# Shaping a minibinder for a FAST kinase leucine-rich domain-containing protein

Target sequence, from Danionella translucida (possibly a single domain of the protein): MNVVGKDSPLKLKKQLASKVFSLSSEFTSVDNFYIFSSMANIDVKHTHLLDTCSKKLAENIHDYSFTQLLKVLRCCHEVDYRNYTLFSSISKHMALTIDMCTDQQVLKILQAFEKLIFRPVELLDVFAERIIQEPEYLSVNELLTVLRVFSMANHDLKDKKTEFLSSLMPVIELHLPKMSPGPLLSLAFYLSLMQHFPPKPLEIFLQPRTVECLMQSSQNGPGPYSS

Starting binder, 90 residues: NLKKKKKKILKKKLEIVKIILEARKSGAKNLGKVIAKYRYKKANAKDKKELKKALKKAGLSKKEIKKMLELFEEVEELMEELEEEEEEEE

A model of the two together, with the target as the first chain:
């Protein structure tokens, strides 16, 4: 009796998850969502319970907000749970409803998929088209995150790759004068992964002064803005 | 510690960019795509063989190739760590 509380925390957590699983046929859409957050909070993976909730979530995908879907993906990463049918359903749903999302919201979902090592092909294709149509409002951070998610996903834009990169070049050039060495290196890195080598960003990046600034900032806060 | 991790990641990214540019000059035009594929699929034996082929074609020695493979894995791990720390700060 007293020893049960001193058993492995994982054993007790799994026993609770099993009891919750016995009730899963009665779960609402809200209950299915809270199972993911609860498993992440106690750091336990009960695969049968999560598979059941994933199936119900995917069948009722329209019941869930962007915030809930992002949280589900993040919880899946936290407990190392992978369900590619669930991820594909979320990707397709986000692609169909992309007009209701800001660029930052789409990028957060794409970064969550990146951590899950899942390529959301439909979402990437639709988002690339949106970027092609209206690239000029991207901030430096959004620009770098766009380049990151497309390069790291190794996503083949096929016929649209040239158009996509061409649409981003004016935005890149707008931000170049204001980029410190760190962001500039990230830009060069992501473009290199996409096999795109525009002369101007690379010329600025490869200047010895840029490399020296990177090395100096590993020390005790050099420069006029070391705070 | 976050500042040191950011600097370490930047130095390693710089090293990778230099190698990609040097390989491109030597005719290894797909190295960037092979590197991205290497990360995406978690380094299995086939992906490592393709990367080694591309690096050898670019003129790197066996020792340099081994160093490059270790560098790519380290950058991936550090980038994941940095993103987690930045999300916690936000």
């Amino acid at each position: 009796m007293n020893v049960v509380g001193k058993d492995s925390p994982l054993k007790l957590k799994k026993q609770l998850a099993s009891k919750v699983f016995s009730l899963s046929s009665e779960f609402t859409s809200v209950d299915n969502f809270y199972i993911f957050s609860s498993m992440a909070n106690i750091d336990v993976k009960h695969t049968h319970l999560l598979d059941t909730c994933s199936k119900k979530l995917a069948e009722n995908i329209h019941d869930y907000s962007f915030t809930q879907l992002l949280k589900v993906l993040r919880c899946c990463h936290e407990v190392d749970y992978r369900n590619y049918t669930l991820f594909s359903s979320i990707s397709k749903h986000m692609a169909l409803t992309i007009d209701m999302c800001t660029d930052q919201q789409v990028l957060k979902i794409l970064q969550a998929f990146e951590k899950l090592i899942f390529r959301p092909v439909e979402l990437l294709d639709v988002f690339a088209e949106r970027i092609i149509q209206e690239p000029e409002y991207l901030s430096v951070n959004e620009l770098l995150t766009v380049l990151r998610v497309f390069s790291m996903a190794n996503h083949d834009l096929k016929d649209k790759k040239t158009e996509f990169l061409s649409s981003l070049m004016p935005v890149i050039e707008l931000h170049l004068p204001k980029m410190s060495p760190g962001p500039l290196l990230s830009l060069a890195f992501y473009l290199s992964l996409m096999q795109h080598f525009p002369p101007k960003p690379l010329e600025i990046f490869l200047q010895p002064r840029t490399v020296e600034c990177l090395m100096q900032s590993s020390q005790n806060g050099p420069g006029p803005y070391s705070s | 510690n976050l500042k040191k991790k950011k600097k370490k990641i930047l130095k390693k990214k710089l090293e990778i960019v230099k190698i990609i540019l040097e390989a491109r000059k030597s005719g290894a035009k797909n190295l960037g795509k092979v590197i991205a594929k290497y990360r995406y699929k978690k380094a299995n034996a086939k992906d490592k063989k393709e990367l080694k082929k591309a690096l050898k074609k670019a003129g790197l020695s066996k020792k340099e190739i081994k160093k490059m493979l270790e560098l790519f894995e380290e950058v991936e791990e550090l980038m994941e760590e940095l993103e987690e720390e930045e999300e916690e700060e936000e």

The site has three parts. Binder helix 1 lies along a hydrophobic face formed by target L185, F189, F197 and F205. Helix 2 crosses a central patch around target I117, M152 and N154. Acidic helix 4 meets a basic edge that includes target K115 and R148.

Every structure and binding outcome here is a computed prediction, and none is an experimental measurement. Each round changes the parent, meaning the best design so far, and all changed residues belong to the binder.

## The hydrophobic face and the basic edge

Q: In round 1, does K13→H + L31→Y + E84→D undermine what the parent does well?

A: Yes, predicted binding is weaker, so the parent stays. K13 lies against target L185 and F189, while L31 and E84 only graze the target. The variant has no reliable pose, and no single change can be blamed.

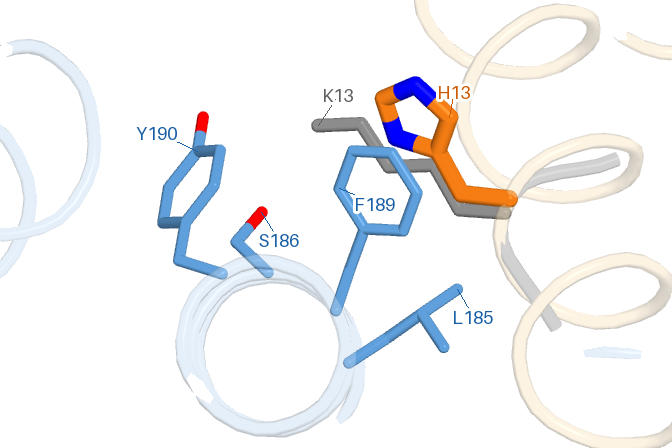
K13→H beside target L185, S186, F189 and Y190, with the old side chain gray, the new one orange and target residues blue. Here and below, any dashes link polar atoms that lie close in one sampled model; the text counts only contacts that most of the models share.

Q: Would you keep or drop round 2's E83→D?

A: Keep it as the new parent; predicted binding improves. On helix 4, D83 retains the salt bridge to target R148 and now rests against target K115, though target E114's like charge remains close. Binder E80 gains a hydrogen bond to target H77, and E87 settles against target R74. The shorter acid may seat the helix better along this edge.

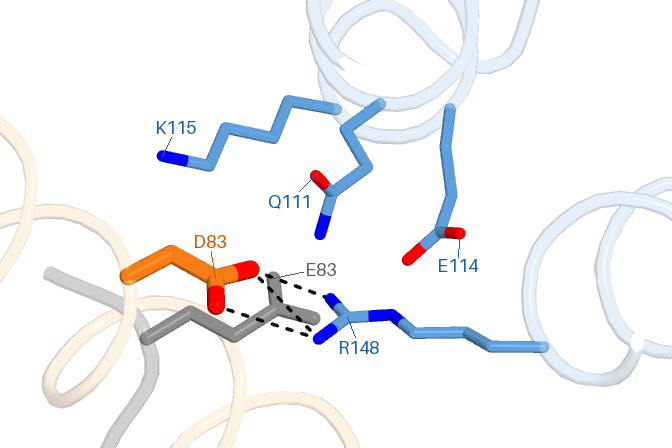
E83→D with target Q111, E114, K115 and R148.

Q: What happens in round 3 with K33→T + D83→E?

A: Modelled binding gets weaker, and the parent stays. T33, on helix 2, gains a hydrogen bond to target N154, and E83 forms salt bridges to target K115 and R148. However, binder E87 and E90 lose theirs to target R74. The longer acid may shift the helix, although the two changes are not separated here.

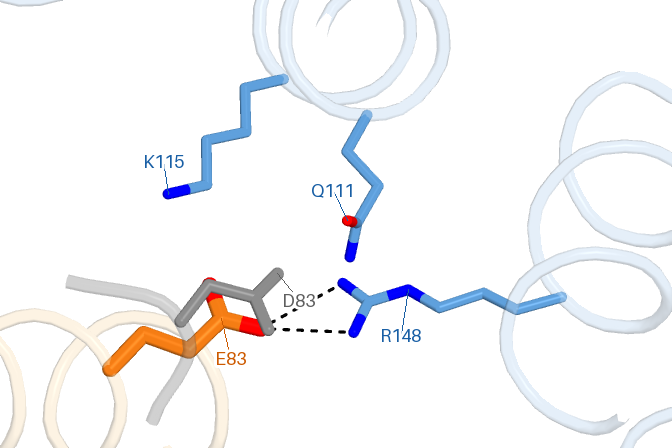
D83→E with target Q111, K115 and R148.

## Along helix 1

Q: Round 4, K11→M: keep or toss?

A: Either, since predicted binding is about the same; the parent stays. K11 has no lasting target contact, while methionine reaches target L214 and M215. That added hydrophobic contact brings no clear benefit.

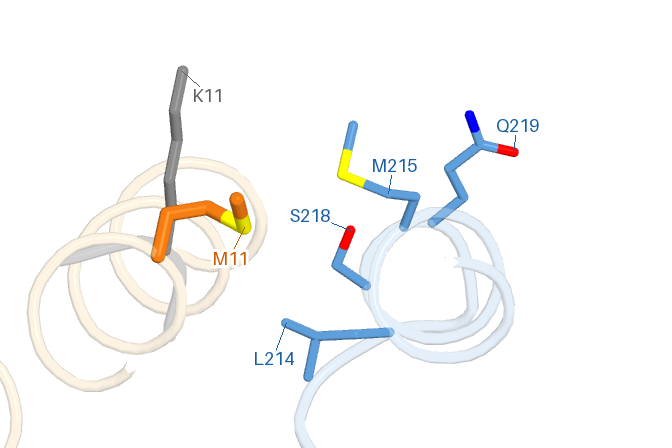
K11→M with target L214, M215, S218 and Q219.

Q: Can you tell me whether round 5's K11→R improves or worsens binding?

A: Neither; it looks neutral in the prediction and is not carried forward. Arginine only brushes target M215 and Q219. With charged and nonpolar side chains faring alike, position 11 seems peripheral.

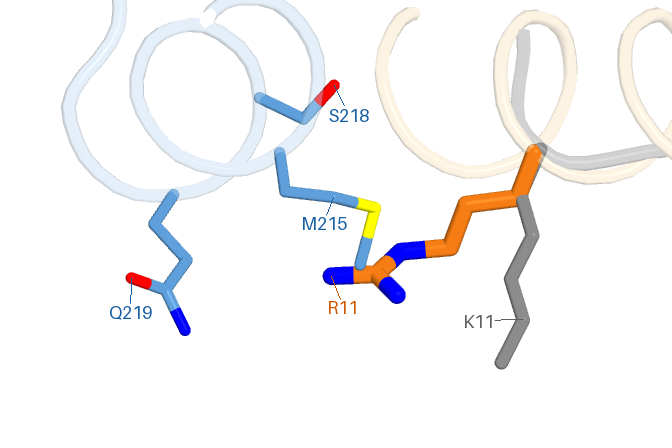
K11→R with target M215, S218 and Q219.

Q: Does round 6's L14→I undermine the parent?

A: Yes, predicted binding is far worse, and leucine stays. L14 nestles against target L185 and F205, whereas the isoleucine variant has no dependable pose. Isoleucine is the same size but branches nearer the backbone, so shape probably matters here as well as hydrophobicity.

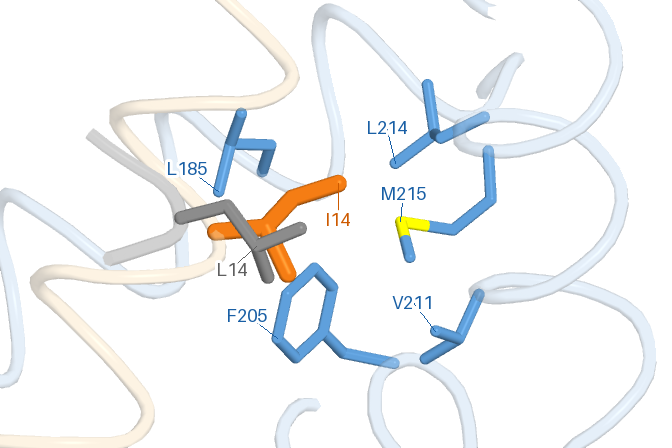
L14→I with target L185, F205, V211, L214 and M215.

Q: Would you keep or drop K13→I in round 7?

A: Drop it; computed binding suffers. Lysine lays its carbon chain on target L185 and F189 while hydrogen-bonding to target S186 and Y190. Isoleucine preserves the nonpolar contacts but cannot make those bonds, which likely explains the loss.

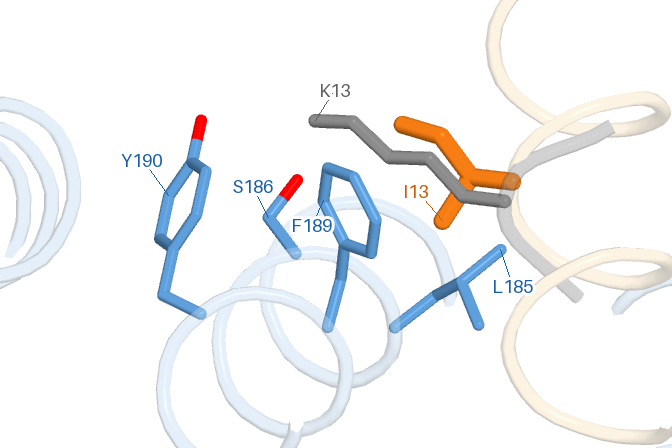
K13→I with target L185, S186, F189 and Y190.

## Helix 2 and the central patch

Q: What happens if round 8 goes with A36→V?

A: Predicted binding improves, giving a new parent. Alanine touches target N154, and valine extends to target M152 and L193 too, plausibly filling spare hydrophobic space. Binder F72 and V75 also gain contact with target M152 and F189, respectively. Binder Y40 leaves target F118 but gains a hydrogen bond to the target M152 backbone.

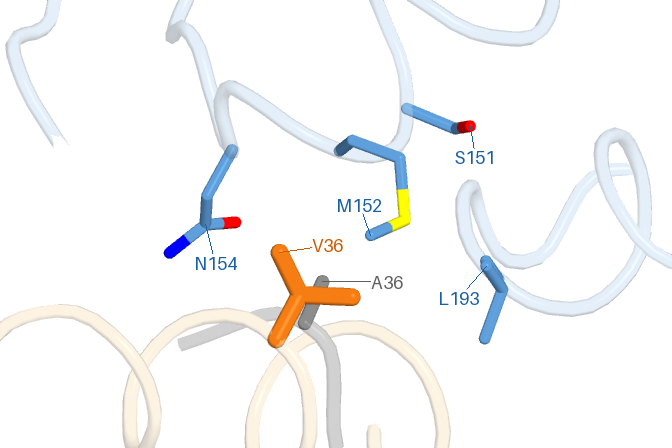
A36→V with target S151, M152, N154 and L193.

Q: Round 9, Y40→Q: keep or toss?

A: Toss; modelled binding worsens. Tyrosine covers target I117 and A153 and bonds to the target M152 backbone. Glutamine instead hydrogen-bonds to target R119 and the A153 backbone. In this parent, those bonds apparently do not make up for the ring's packing.

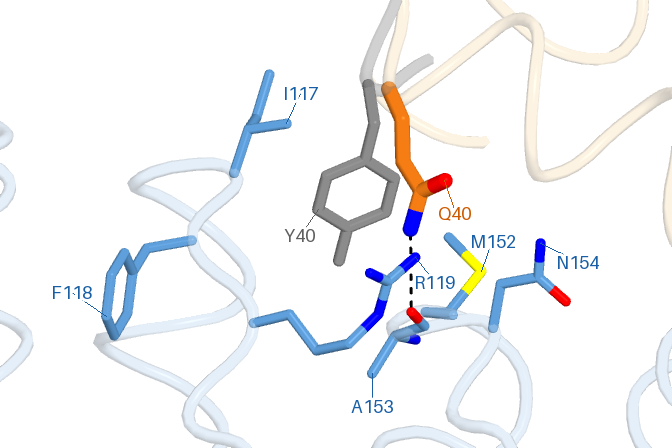
Y40→Q with target I117, F118, R119, M152, A153 and N154.

## Helix 1 and its neighbors

Q: Can you tell me whether round 10's L10→P + K13→E + V36→S improves or worsens binding?

A: It worsens predicted binding greatly and is discarded. No trustworthy pose emerges. Proline may disrupt the helix where L10 meets target G182 and L185, glutamate reverses the charge beside target S186, and serine gives up valine's nonpolar bulk. Any of these could contribute.

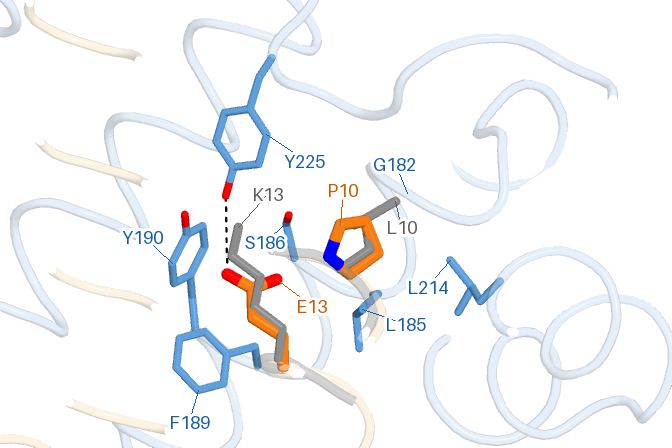
K13→E and L10→P with target G182, L185, S186, F189, Y190, L214 and Y225.

Q: In round 11, does L10→Q + I16→V undermine the parent?

A: No, it keeps pace in the prediction, and the parent stays. Q10 loses target G182 but holds L185, and V16 still meets target F189. Binder K13's bond to target Y190 and L14's contact with target F205 also lapse, so neither looks indispensable.

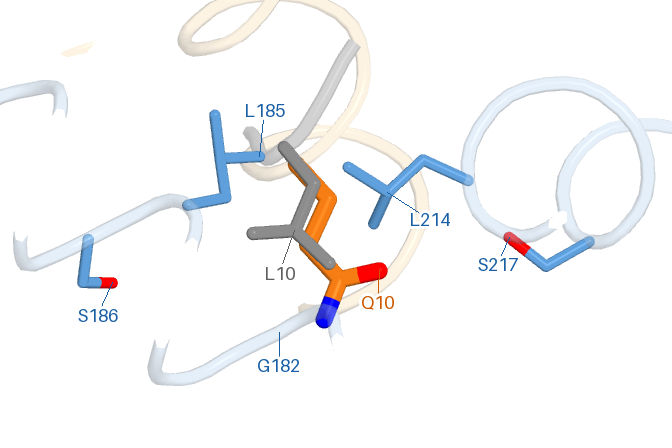
L10→Q with target G182, L185, S186, L214 and S217.

Q: Would you keep or drop round 12's R24→Y?

A: Either way; predicted binding hardly shifts, so arginine stays. Both side chains lean on target F197, and an aromatic ring seems to offer no advantage there.

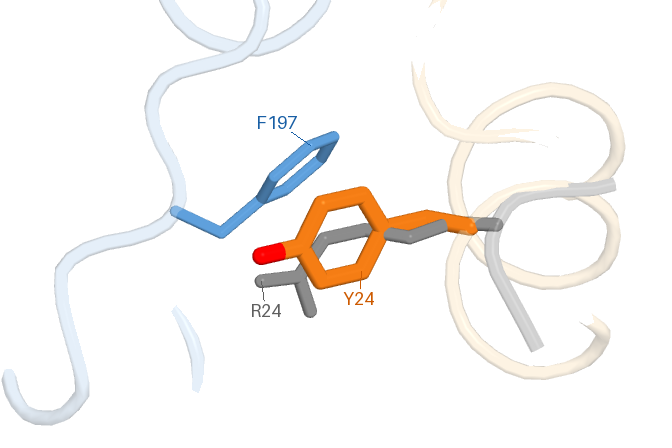
R24→Y with target F197.

Q: What happens in round 13 with L10→M + L21→A?

A: Computed binding improves, and both changes enter the parent. M10 adds target P181 to leucine's contacts with G182 and L185, while A21 largely withdraws from target F197. Binder L14 trades target F205 for V211 and M215, and V17 reaches target L206. A flexible side chain at one end and less bulk at the other may reseat the helix, but the credit belongs to the pair.

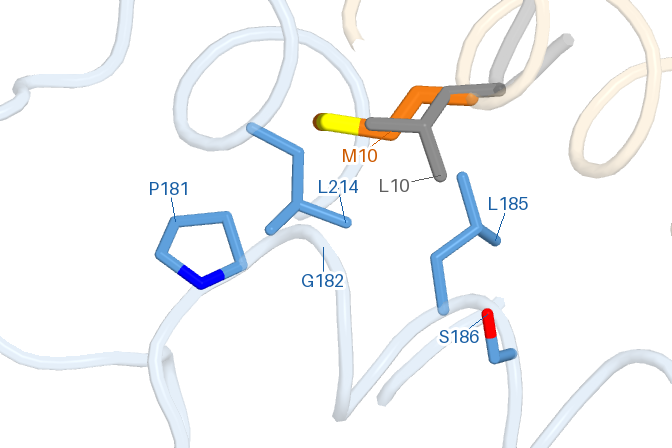
L10→M with target P181, G182, L185, S186 and L214.

## Where helices 1 and 4 share the surface

Q: Round 14, I20→L + F72→I: keep or toss?

A: Toss; predicted binding falls sharply. L20 keeps isoleucine's contacts with target S192 and F197. On helix 4, F72 spans target M152, F189 and L193, but I72 holds none of them. Losing that ring is the likelier cause, though it is not tested alone.

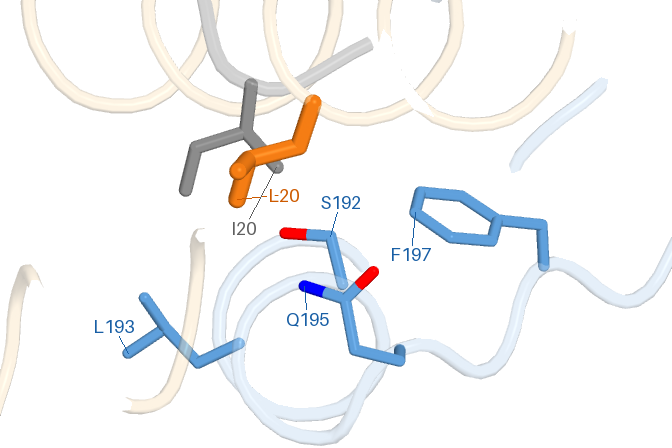
I20→L with target S192, L193, Q195 and F197.

Q: Can you tell me whether V17→I + I20→Y + F72→M improves or worsens binding in round 15?

A: It makes modelled binding far worse, and the parent stays. There is no reliable pose to inspect. Larger side chains may crowd the places where V17 meets target F189 and L206 and where I20 meets target S192 and F197. The F72 ring is also missing again.

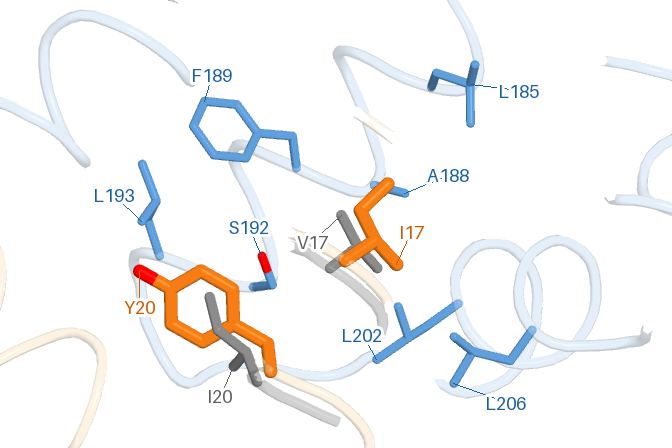
V17→I and I20→Y with target L185, A188, F189, S192, L193, L202 and L206.

## Around the central patch

Q: Does round 16's R24→N + A43→D + E76→V undermine the parent?

A: No, it builds on it in the prediction, and all three changes carry forward. N24 still touches target F197, loop position 43 has no steady target contact before or after, and V76 has less contact with target M152 than glutamate does. A few contacts elsewhere disappear, so the contacts do not explain the gain.

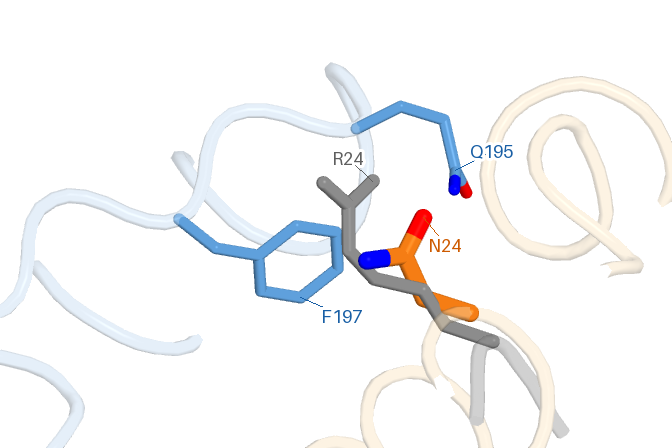
R24→N with target Q195 and F197.

Q: Would you keep or drop Y40→Q on round 17's parent?

A: Either way; predicted binding is about level, and tyrosine stays. Glutamine again bonds to target R119 and the A153 backbone. Unlike in round 9, it also preserves tyrosine's contact with target I117 and its bond to the M152 backbone, which may be why it costs little.

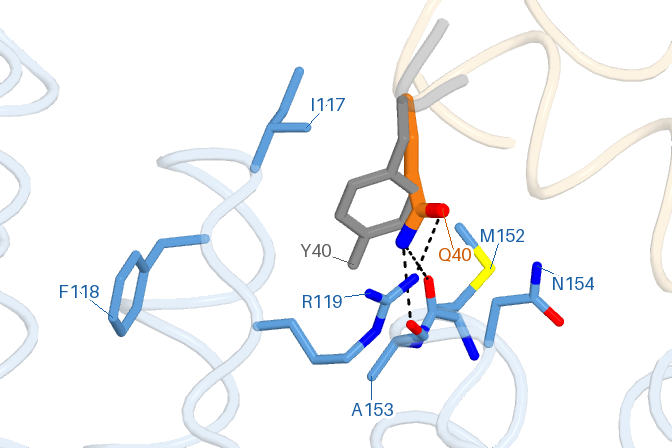
Y40→Q with target I117, F118, R119, M152, A153 and N154.

Q: What happens in round 18 with Y40→Q + E85→L?

A: Little; computed binding is roughly unchanged, and the parent stays. Q40 loses the target M152 bond but touches target I117 and bonds to R119 and the A153 backbone. Position 85, on helix 4, makes no steady target contact with either side chain. Contact with I117 is what both neutral glutamine variants share and the weaker one lacks.

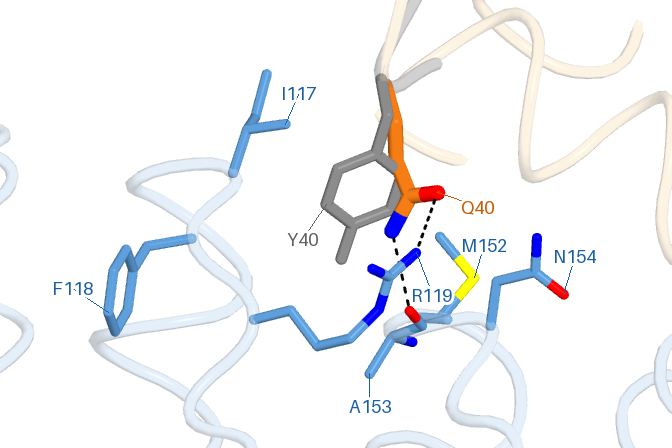
Y40→Q, from the variant with E85→L, beside target I117, F118, R119, M152, A153 and N154.

## What the target wants

The best design comes from round 16 and carries L10→M + L21→A + R24→N + A36→V + A43→D + E76→V + E83→D. Its predicted binding is far better than the starting binder's, and its interface is modelled with confidence.

Final sequence: NLKKKKKKIMKKKLEIVKIIAEANKSGAKNLGKVIVKYRYKKDNAKDKKELKKALKKAGLSKKEIKKMLELFEEVVELMEELDEEEEEEE

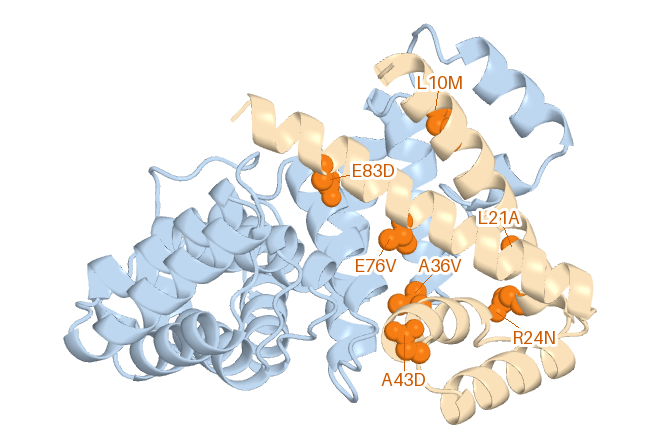
The whole final complex, with the target pale blue, the binder pale orange and side chains that differ from the start as orange spheres.

On the target's hydrophobic face, the predictions favor a closely fitted nonpolar stripe of binder M10, L14, I16, V17 and I20, with small A21 accompanying M10. Leucine's shape suits position 14, and position 13 favors lysine, which combines a carbon chain with a hydrogen-bonding tip. Positions 11 and 24 are tolerant.

In the center, they favor valine at binder position 36 against target M152 and L193, and a side chain at 40 that covers target I117, most consistently tyrosine. Binder F72 links this patch to target F189. At the basic edge, they favor short, acidic D83 facing target K115 and R148, with binder E87 and E90 reaching target R74.

The predictions argue against isoleucine at binder positions 13 or 14. They also caution against replacing F72, enlarging 17 and 20 together, or introducing P10, E13 and S36, although the evidence for these comes only from combined changes.